User: The target is the DNA/RNA-binding protein Alba from Thermoproteota: MATEQTILVGKKPTTNYVIATVMAFNAGVKKVVLKARGAAISKAVSTAVMVRDRFLPGKVQIKDIKLLSDKVQGQGGRERTVAAIEVVLEMA

The starting nanobody, numbered sequentially along its chain, is: QVQLQESGGGLVQPGGSLRLSCAASGFTLSNAVMSWVRQAPGEGREWVSAIFLRVDVTYYADSVKGRFTIARDNVKNTLYLLMDSLKSDDTAVYYCARHTGYNVDSDDNVIWGQGTQVTVSS

Predicted starting complex, target first:
């Protein structure tokens, strides 16, 4: 049983990530890290808030938020920097 | 082997009620994350309701909240969806689903039933 689970937030609807996060906690995971880049950052924040406030009120805390610069390799080998977030959710 | 069999669908008038059943075999419902998902013609799948027992959560989509109730009978190993105040927009194939993982990019972590048709029309 993993004690920590990372979920990469991408193009799917927010509800998919909310349910995946709740499923991880339901499986006994104690810590979920939501990771997102660029436009997906808003969705990661929405996911975290919905989990804490609507799905698991009083049972989950947002323990840490890290704002990062990620380097990605585009077409032709060009490097570019994108904003990224890690939101840490823990069972209380 | 794990199997899910839905039943209880049919044709009903607006404002009517139905109870959908999902008989499970090959596993115990009390140890599983279970859901109802529906698909209307020409649309993608929509989460209707789910039970997450270990964290004590029952989820309902906003479109069905107050009208639908998810329930289960551990003795019969059967999941139910009680549907009241049905509307034409509820017309869809309703699937029972068992979830075994949390990888959002893979459908391999979901066992689906065959579905049951619900049609709400005058």
């Amino acid at each position: 049983m993993a004690t920590e689970q990372t979920i990469l937030v991408g193009k799917k609807p927010t509800t998919n990530y909310v349910i995946a996060t709740v499923m991880a906690f339901n499986a006994g995971v104690k810590k979920v890290v939501l990771k997102a880049r660029g436009a997906a950052i808003s969705k990661a924040v929405s996911t975290a808030v919905m989990v804490r406030d609507r799905f698991l009120p009083g049972k989950v805390q947002i323990k840490d938020i890290k704002l990062l610069s990620d380097k990605v390799q585009g077409q032709g080998g060009r490097e570019r920097t994108v904003a990224a977030i890690e939101v840490v959710l823990e069972m209380a | 082997q794990v199997q899910l069999q839905e039943s209880g669908g049919g044709l009903v008038q607006p404002g009517g009620s139905l109870r959908l059943s999902c008989a499970a075999s090959g596993f115990t419902l009390s140890n599983a994350v279970m859901s109802w998902v529906r698909q209307a013609p020409g649309e993608g799948r929509e989460w209707v309701s789910a039970i997450f027992l270990r964290v004590d959560v029952t989820y309902y989509a906003d479109s069905v909240k107050g009208r639908f109730t998810i329930a289960r009978d551990n003795v019969k190993n059967t999941l139910y969806l009680l549907m009241d105040s049905l509307k034409s927009d509820d017309t869809a194939v309703y699937y029972c689903a068992r979830h075994t993982g949390y990888n959002v990019d893979s459908d391999d972590n979901v066992i689906w039933g065959q579905g049951t048709q619900v049609t709400v029309s005058s």

Expert: All structures and effects on binding described here are model predictions, not laboratory measurements.

User: With the starting design as the reference, what does Val33Leu in CDR1 do?

Expert: Val33 rests against the target's Met23. The change is computed to be neutral, so the reference stays. Leucine keeps that contact, while the binder's Val55 loses a backbone hydrogen bond to target Asn26. Extra bulk here seems to add little.

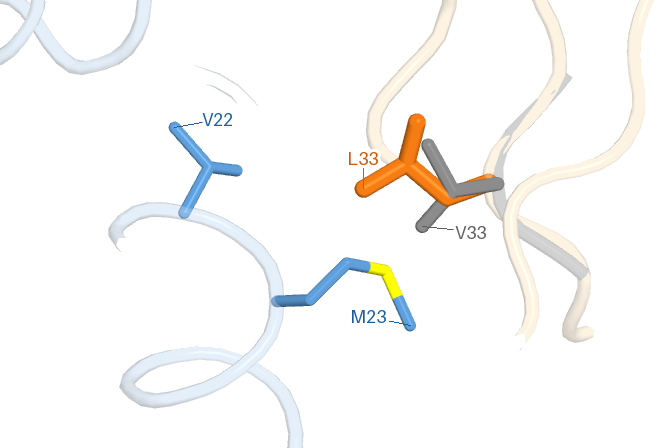
Val33Leu near target Val22 and Met23, with the old side chain gray, the new one orange and target residues blue. The close-ups each come from a single predicted structure, whose polar contacts are dashed; a bond that most other predictions lack is treated as absent in the text.

User: What about Gly101Met in CDR3?

Expert: Gly101 only grazes target Met23. With methionine the nanobody is less likely to bind, by the model. It cannot be placed reliably, so contacts give no explanation, though the loop may need glycine's small size or flexibility.

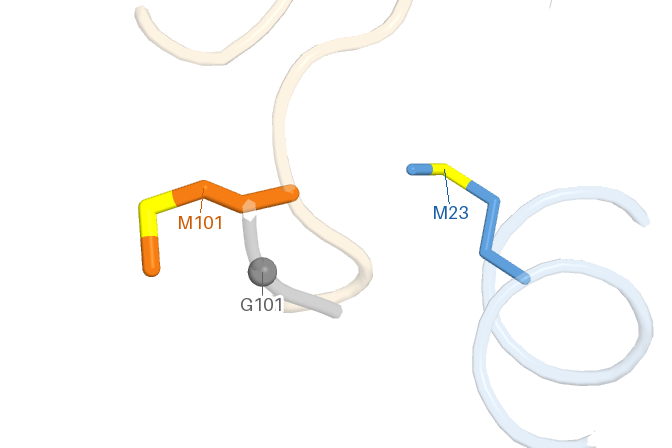
Gly101Met beside target Met23.

User: And Phe52Trp in CDR2?

Expert: Phe52 lies against Ile19, Val22 and Asn26 on a target helix. Predicted binding is about the same, and phenylalanine stays. Tryptophan leaves Ile19, reaches target Phe25, Leu56 and Met91, and hydrogen bonds to Asn26. The binder's Arg54 and Val55 lose their backbone bonds to Asn26, which may cancel the gains.

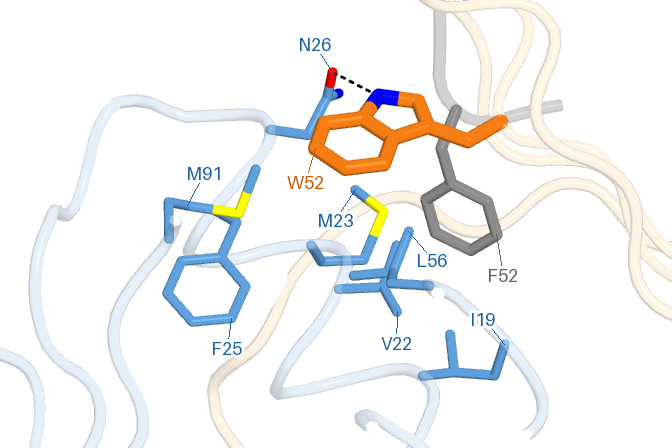
Phe52Trp among target Ile19, Val22, Phe25, Asn26, Leu56 and Met91.

User: How does Tyr102Asp in CDR3 fare?

Expert: Tyr102 covers target Gln5, Ala20, Met23, Ala24 and Ala27. This step is computed to be unfavorable. No dependable pose emerges, but a short, charged side chain is probably a poor substitute for a ring on this mostly nonpolar patch.

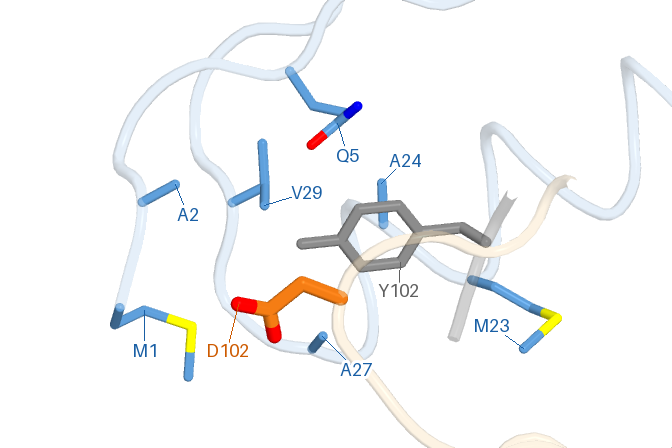
Tyr102Asp laid onto the reference pose, near target Gln5, Met23, Ala24 and Ala27.

User: What happens with Val33Thr?

Expert: Val33 touches target Met23. By the model, the threonine variant is more likely to bind, and it becomes the reference. Threonine keeps Met23 and adds a hydrogen bond to target Asn26. In CDR3, Val104 gains a contact with target Lys12, and Asp105 a hydrogen bond to target Tyr17. The likely advantage is a valine-like shape carrying a hydroxyl that can pair with the asparagine's amide.

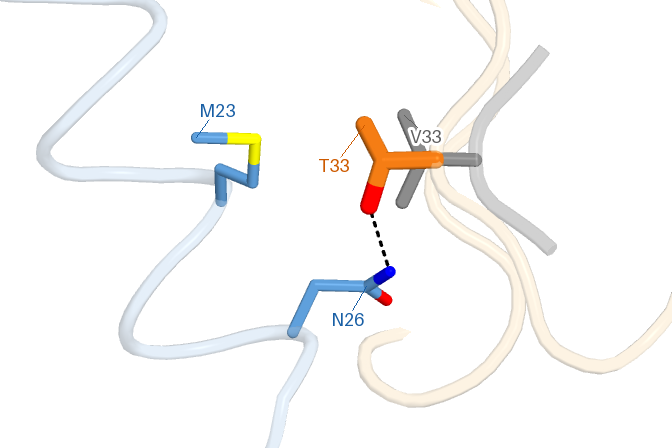
Val33Thr beside target Met23 and Asn26.

User: What does Asp105Leu do in CDR3?

Expert: Asp105 makes that hydrogen bond to target Tyr17. The computed effect is neutral, so the change is not kept. Leucine only brushes target Lys12. Elsewhere, the binder's Tyr59 gains target Ile19 while its Val104 loses a backbone bond to Lys12, among other shifts that may roughly balance.

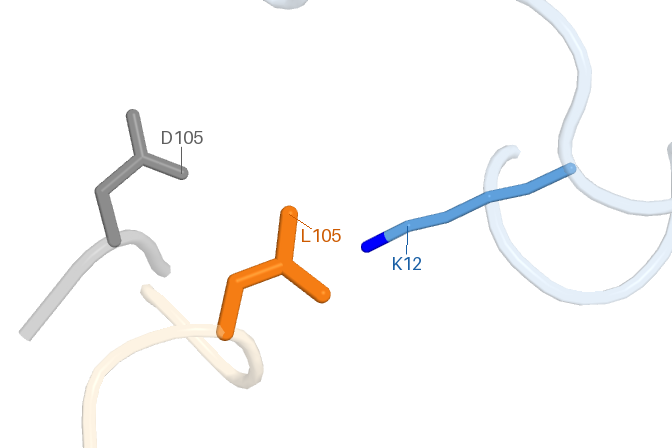
Asp105Leu near target Lys12.

User: And Tyr102Glu?

Expert: In this reference, Tyr102 sits against target Gln5, Met23 and Ala24. Glutamate makes binding less likely, by the model. It hydrogen bonds with target Ala2 and Gln5 and touches Val29, but leaves Met23 and Ala24. Both acidic replacements suggest that covering this helix matters more than adding polar contacts nearby.

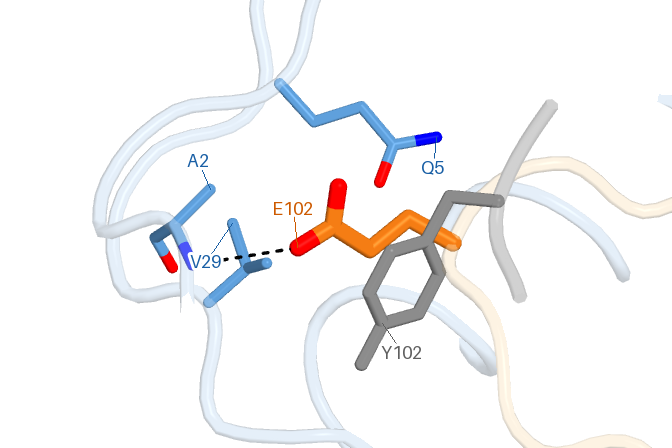
Tyr102Glu with target Ala2, Gln5 and Val29.

User: What about Arg54Lys in the binder's CDR2?

Expert: This arginine leans on target Asn26 and makes a backbone hydrogen bond to it. The variant is about equally likely to bind, by the model, and arginine stays. Lysine preserves both interactions, as might be expected from another long, positive side chain.

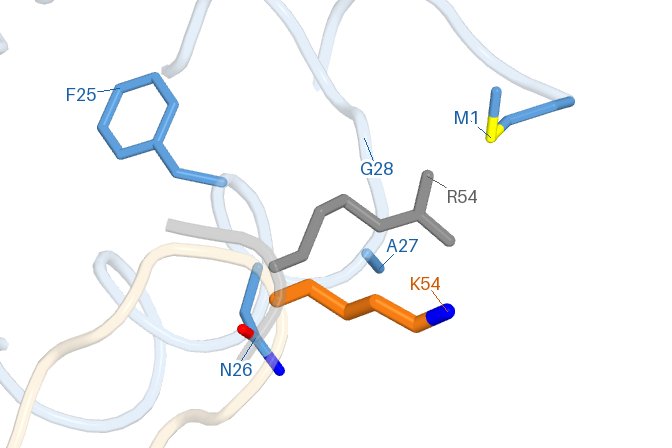
Arg54Lys near target Phe25, Asn26, Ala27 and Gly28.

User: And Arg54Leu at the same position?

Expert: The arginine again starts with its contact and backbone bond to target Asn26. Leucine is computed to be unfavorable. Both interactions survive, so the local contacts do not explain the result. Farther away, the binder's Trp47, Val104 and Asp105 lose contacts with target Thr15, Lys12 and Tyr17, respectively. Since lysine is tolerated, length or positive charge may matter.

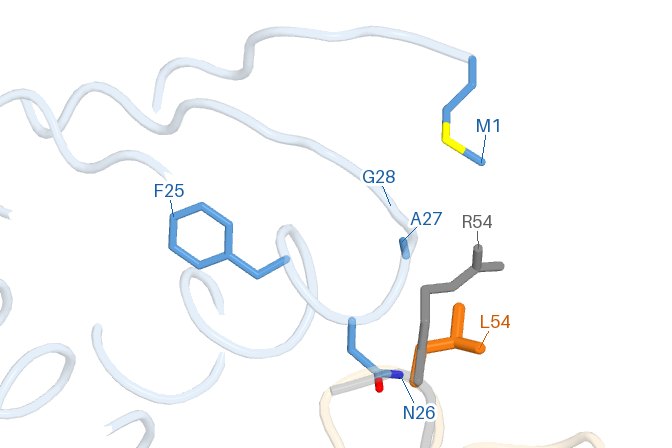
Arg54Leu near target Phe25, Asn26, Ala27 and Gly28.

User: How does His99Gly in CDR3 turn out?

Expert: His99 presses against target Met23. By the model, this step leaves the nanobody less likely to bind. Glycine hardly reaches Met23, and the bond from binder Asp105 to target Tyr17 disappears. Removing the side chain probably leaves a gap and may loosen the loop.

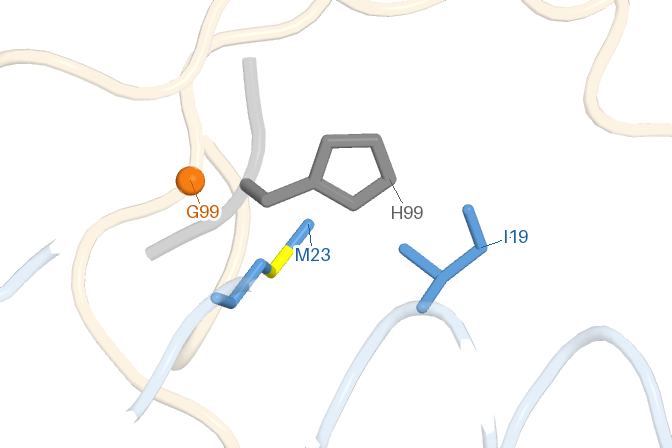
His99Gly beside target Ile19 and Met23.

User: What is the effect of Phe52Tyr?

Expert: Phe52 now contacts target Val22, Met23 and Asn26. The change is computed to be strongly unfavorable. There is no trustworthy pose to interpret. Because the larger tryptophan is tolerated in the starting design, size alone is an unlikely cause, and the hydroxyl may instead be buried without a partner.

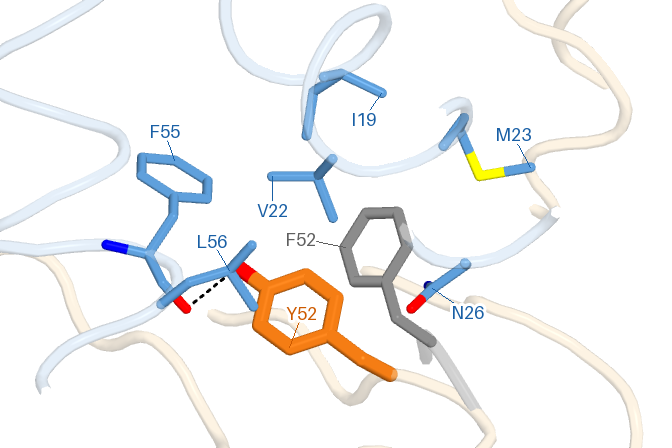
Phe52Tyr among target Ile19, Val22, Met23, Asn26, Phe55 and Leu56.

User: What about Val104Ser in CDR3?

Expert: Val104 touches target Lys12, Asn16 and Tyr17, with a backbone hydrogen bond to Lys12. Serine is computed to be neutral and is not carried forward. It retains the backbone bond and the Tyr17 contact, which suggests that valine's nonpolar side chain is not essential in this reference.

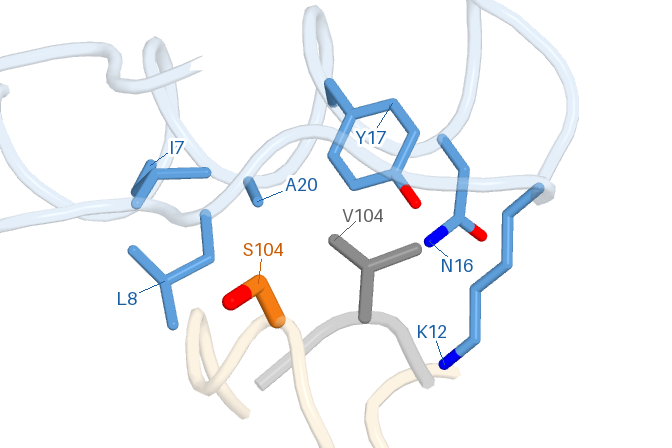
Val104Ser near target Lys12, Asn16, Tyr17 and Ala20.

User: And Tyr59Leu in CDR2?

Expert: Tyr59 lies against target Phe55. The leucine variant is far less likely to bind, by the model. Leucine still touches Phe55, so the contacts do not account for so large a drop. An aromatic ring may fit against that phenylalanine in a way a branched side chain cannot.

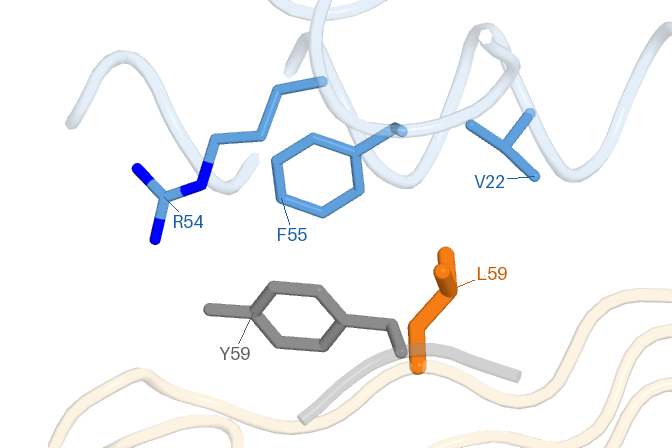
Tyr59Leu with the target's Val22, Arg54 and Phe55.

User: What happens with Asp105Phe?

Expert: Asp105 hydrogen bonds to target Tyr17. Phenylalanine is computed to be favorable and joins Thr33 in the new reference. The ring lies against target Lys12, Asn16 and Tyr17. The binder's Asn31 and Ala32 gain backbone bonds to target Asn26, although its Asp62 loses a salt bridge to the target's Arg54 and its Val104 loses the backbone bond to Lys12. Since leucine is neutral here, the benefit probably comes from the broad, flat ring more than from nonpolar character alone.

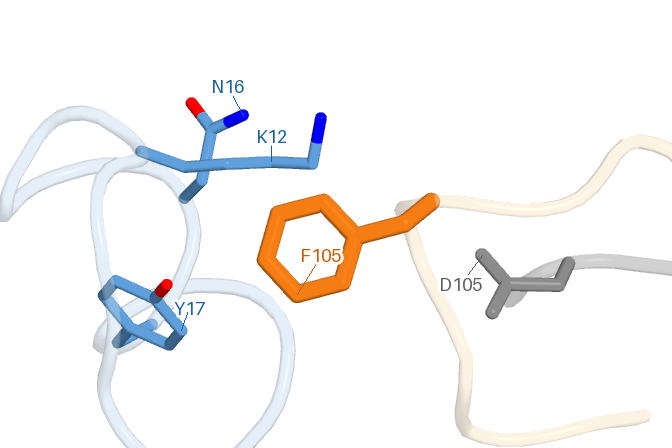
Asp105Phe beside target Lys12, Asn16 and Tyr17.

User: What does Thr33Val do in this reference?

Expert: Thr33 hydrogen bonds to target Asn26. Restoring valine makes the nanobody far less likely to bind, by the model. Valine touches target Met23 and Asn26 but cannot make that bond. Binder Ala32 also loses its bond to Asn26, and Phe105 leaves target Lys12 and Tyr17. The hydroxyl may therefore help position both CDR1 and CDR3.

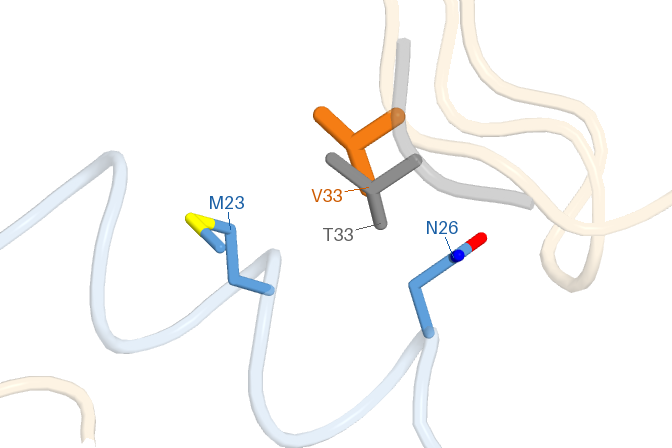
Thr33Val beside target Met23 and Asn26.

User: How about Phe105Glu?

Expert: Phe105 spans target Lys12, Asn16 and Tyr17. This change is computed to be unfavorable. Glutamate hydrogen bonds to Tyr17 as aspartate does, and the salt bridge from binder Asp62 returns, but the binder's Asn31, Ala32 and Thr33 lose their bonds to target Asn26. The recovered polar contacts apparently cannot replace the ring and the CDR1 arrangement that accompanies it.

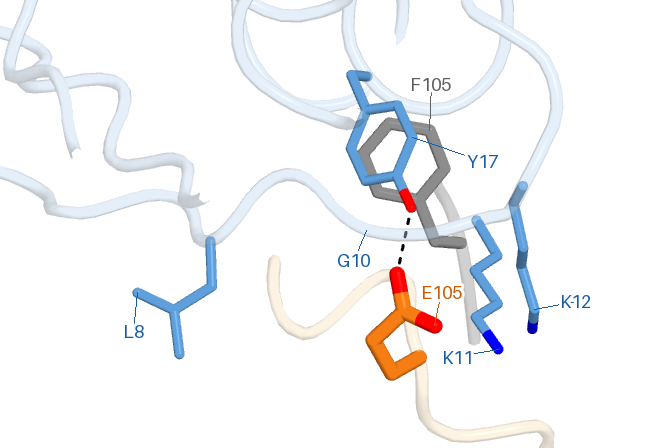
Phe105Glu near target Leu8, Gly10, Lys11, Lys12 and Tyr17.

User: And Leu53Asn in CDR2?

Expert: Leu53 makes a backbone hydrogen bond to target Asn26. Asparagine is computed to be strongly unfavorable. It forms its own bond to Asn26, but bonds to that residue from the binder's Asn31, Ala32 and Arg54 are lost. A new polar group may disrupt a network that is already well arranged.

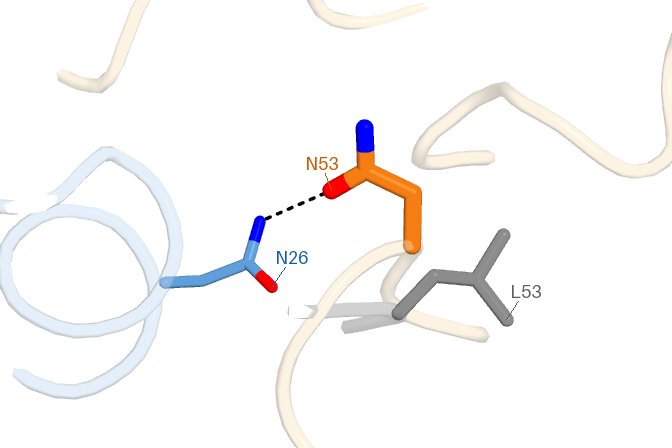
Leu53Asn beside target Asn26.

User: Which design is best overall?

Expert: The best carries Val33Thr and Asp105Phe: QVQLQESGGGLVQPGGSLRLSCAASGFTLSNATMSWVRQAPGEGREWVSAIFLRVDVTYYADSVKGRFTIARDNVKNTLYLLMDSLKSDDTAVYYCARHTGYNVFSDDNVIWGQGTQVTVSS

By the model, it is far more likely to bind than the starting nanobody, and its interface is predicted with moderate confidence.

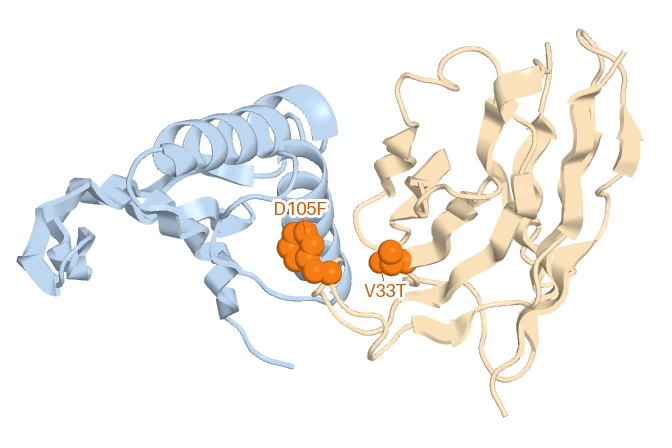
The final complex, with the target pale blue, the binder pale orange, and the Thr33 and Phe105 side chains as orange spheres.

User: What does this target want from a binder?

Expert: The predictions favor a binder that surrounds target Asn26 with hydrogen bonds and covers the nonpolar surface beside it. Backbone bonds from CDR1 and CDR2 supply most of that network, joined by the small hydroxyl-bearing side chain of Thr33.

They also favor rings at several binder positions: Phe52 on target Val22 and Met23, Tyr59 on target Phe55, His99 on target Met23, Tyr102 on target Gln5 and Ala24, and Phe105 on target Lys12, Asn16 and Tyr17. Binder position 54 suits a long, positive side chain. Tryptophan at 52 and serine at 104 are tolerated in earlier references, without a predicted gain.

The predictions argue against acidic residues at binder positions 102 and 105, valine at 33, tyrosine at 52, asparagine at 53, leucine at 54 or 59, glycine at 99 and methionine at 101. They appear to favor a new polar group when it adds to the network around target Asn26 without displacing the bonds already there.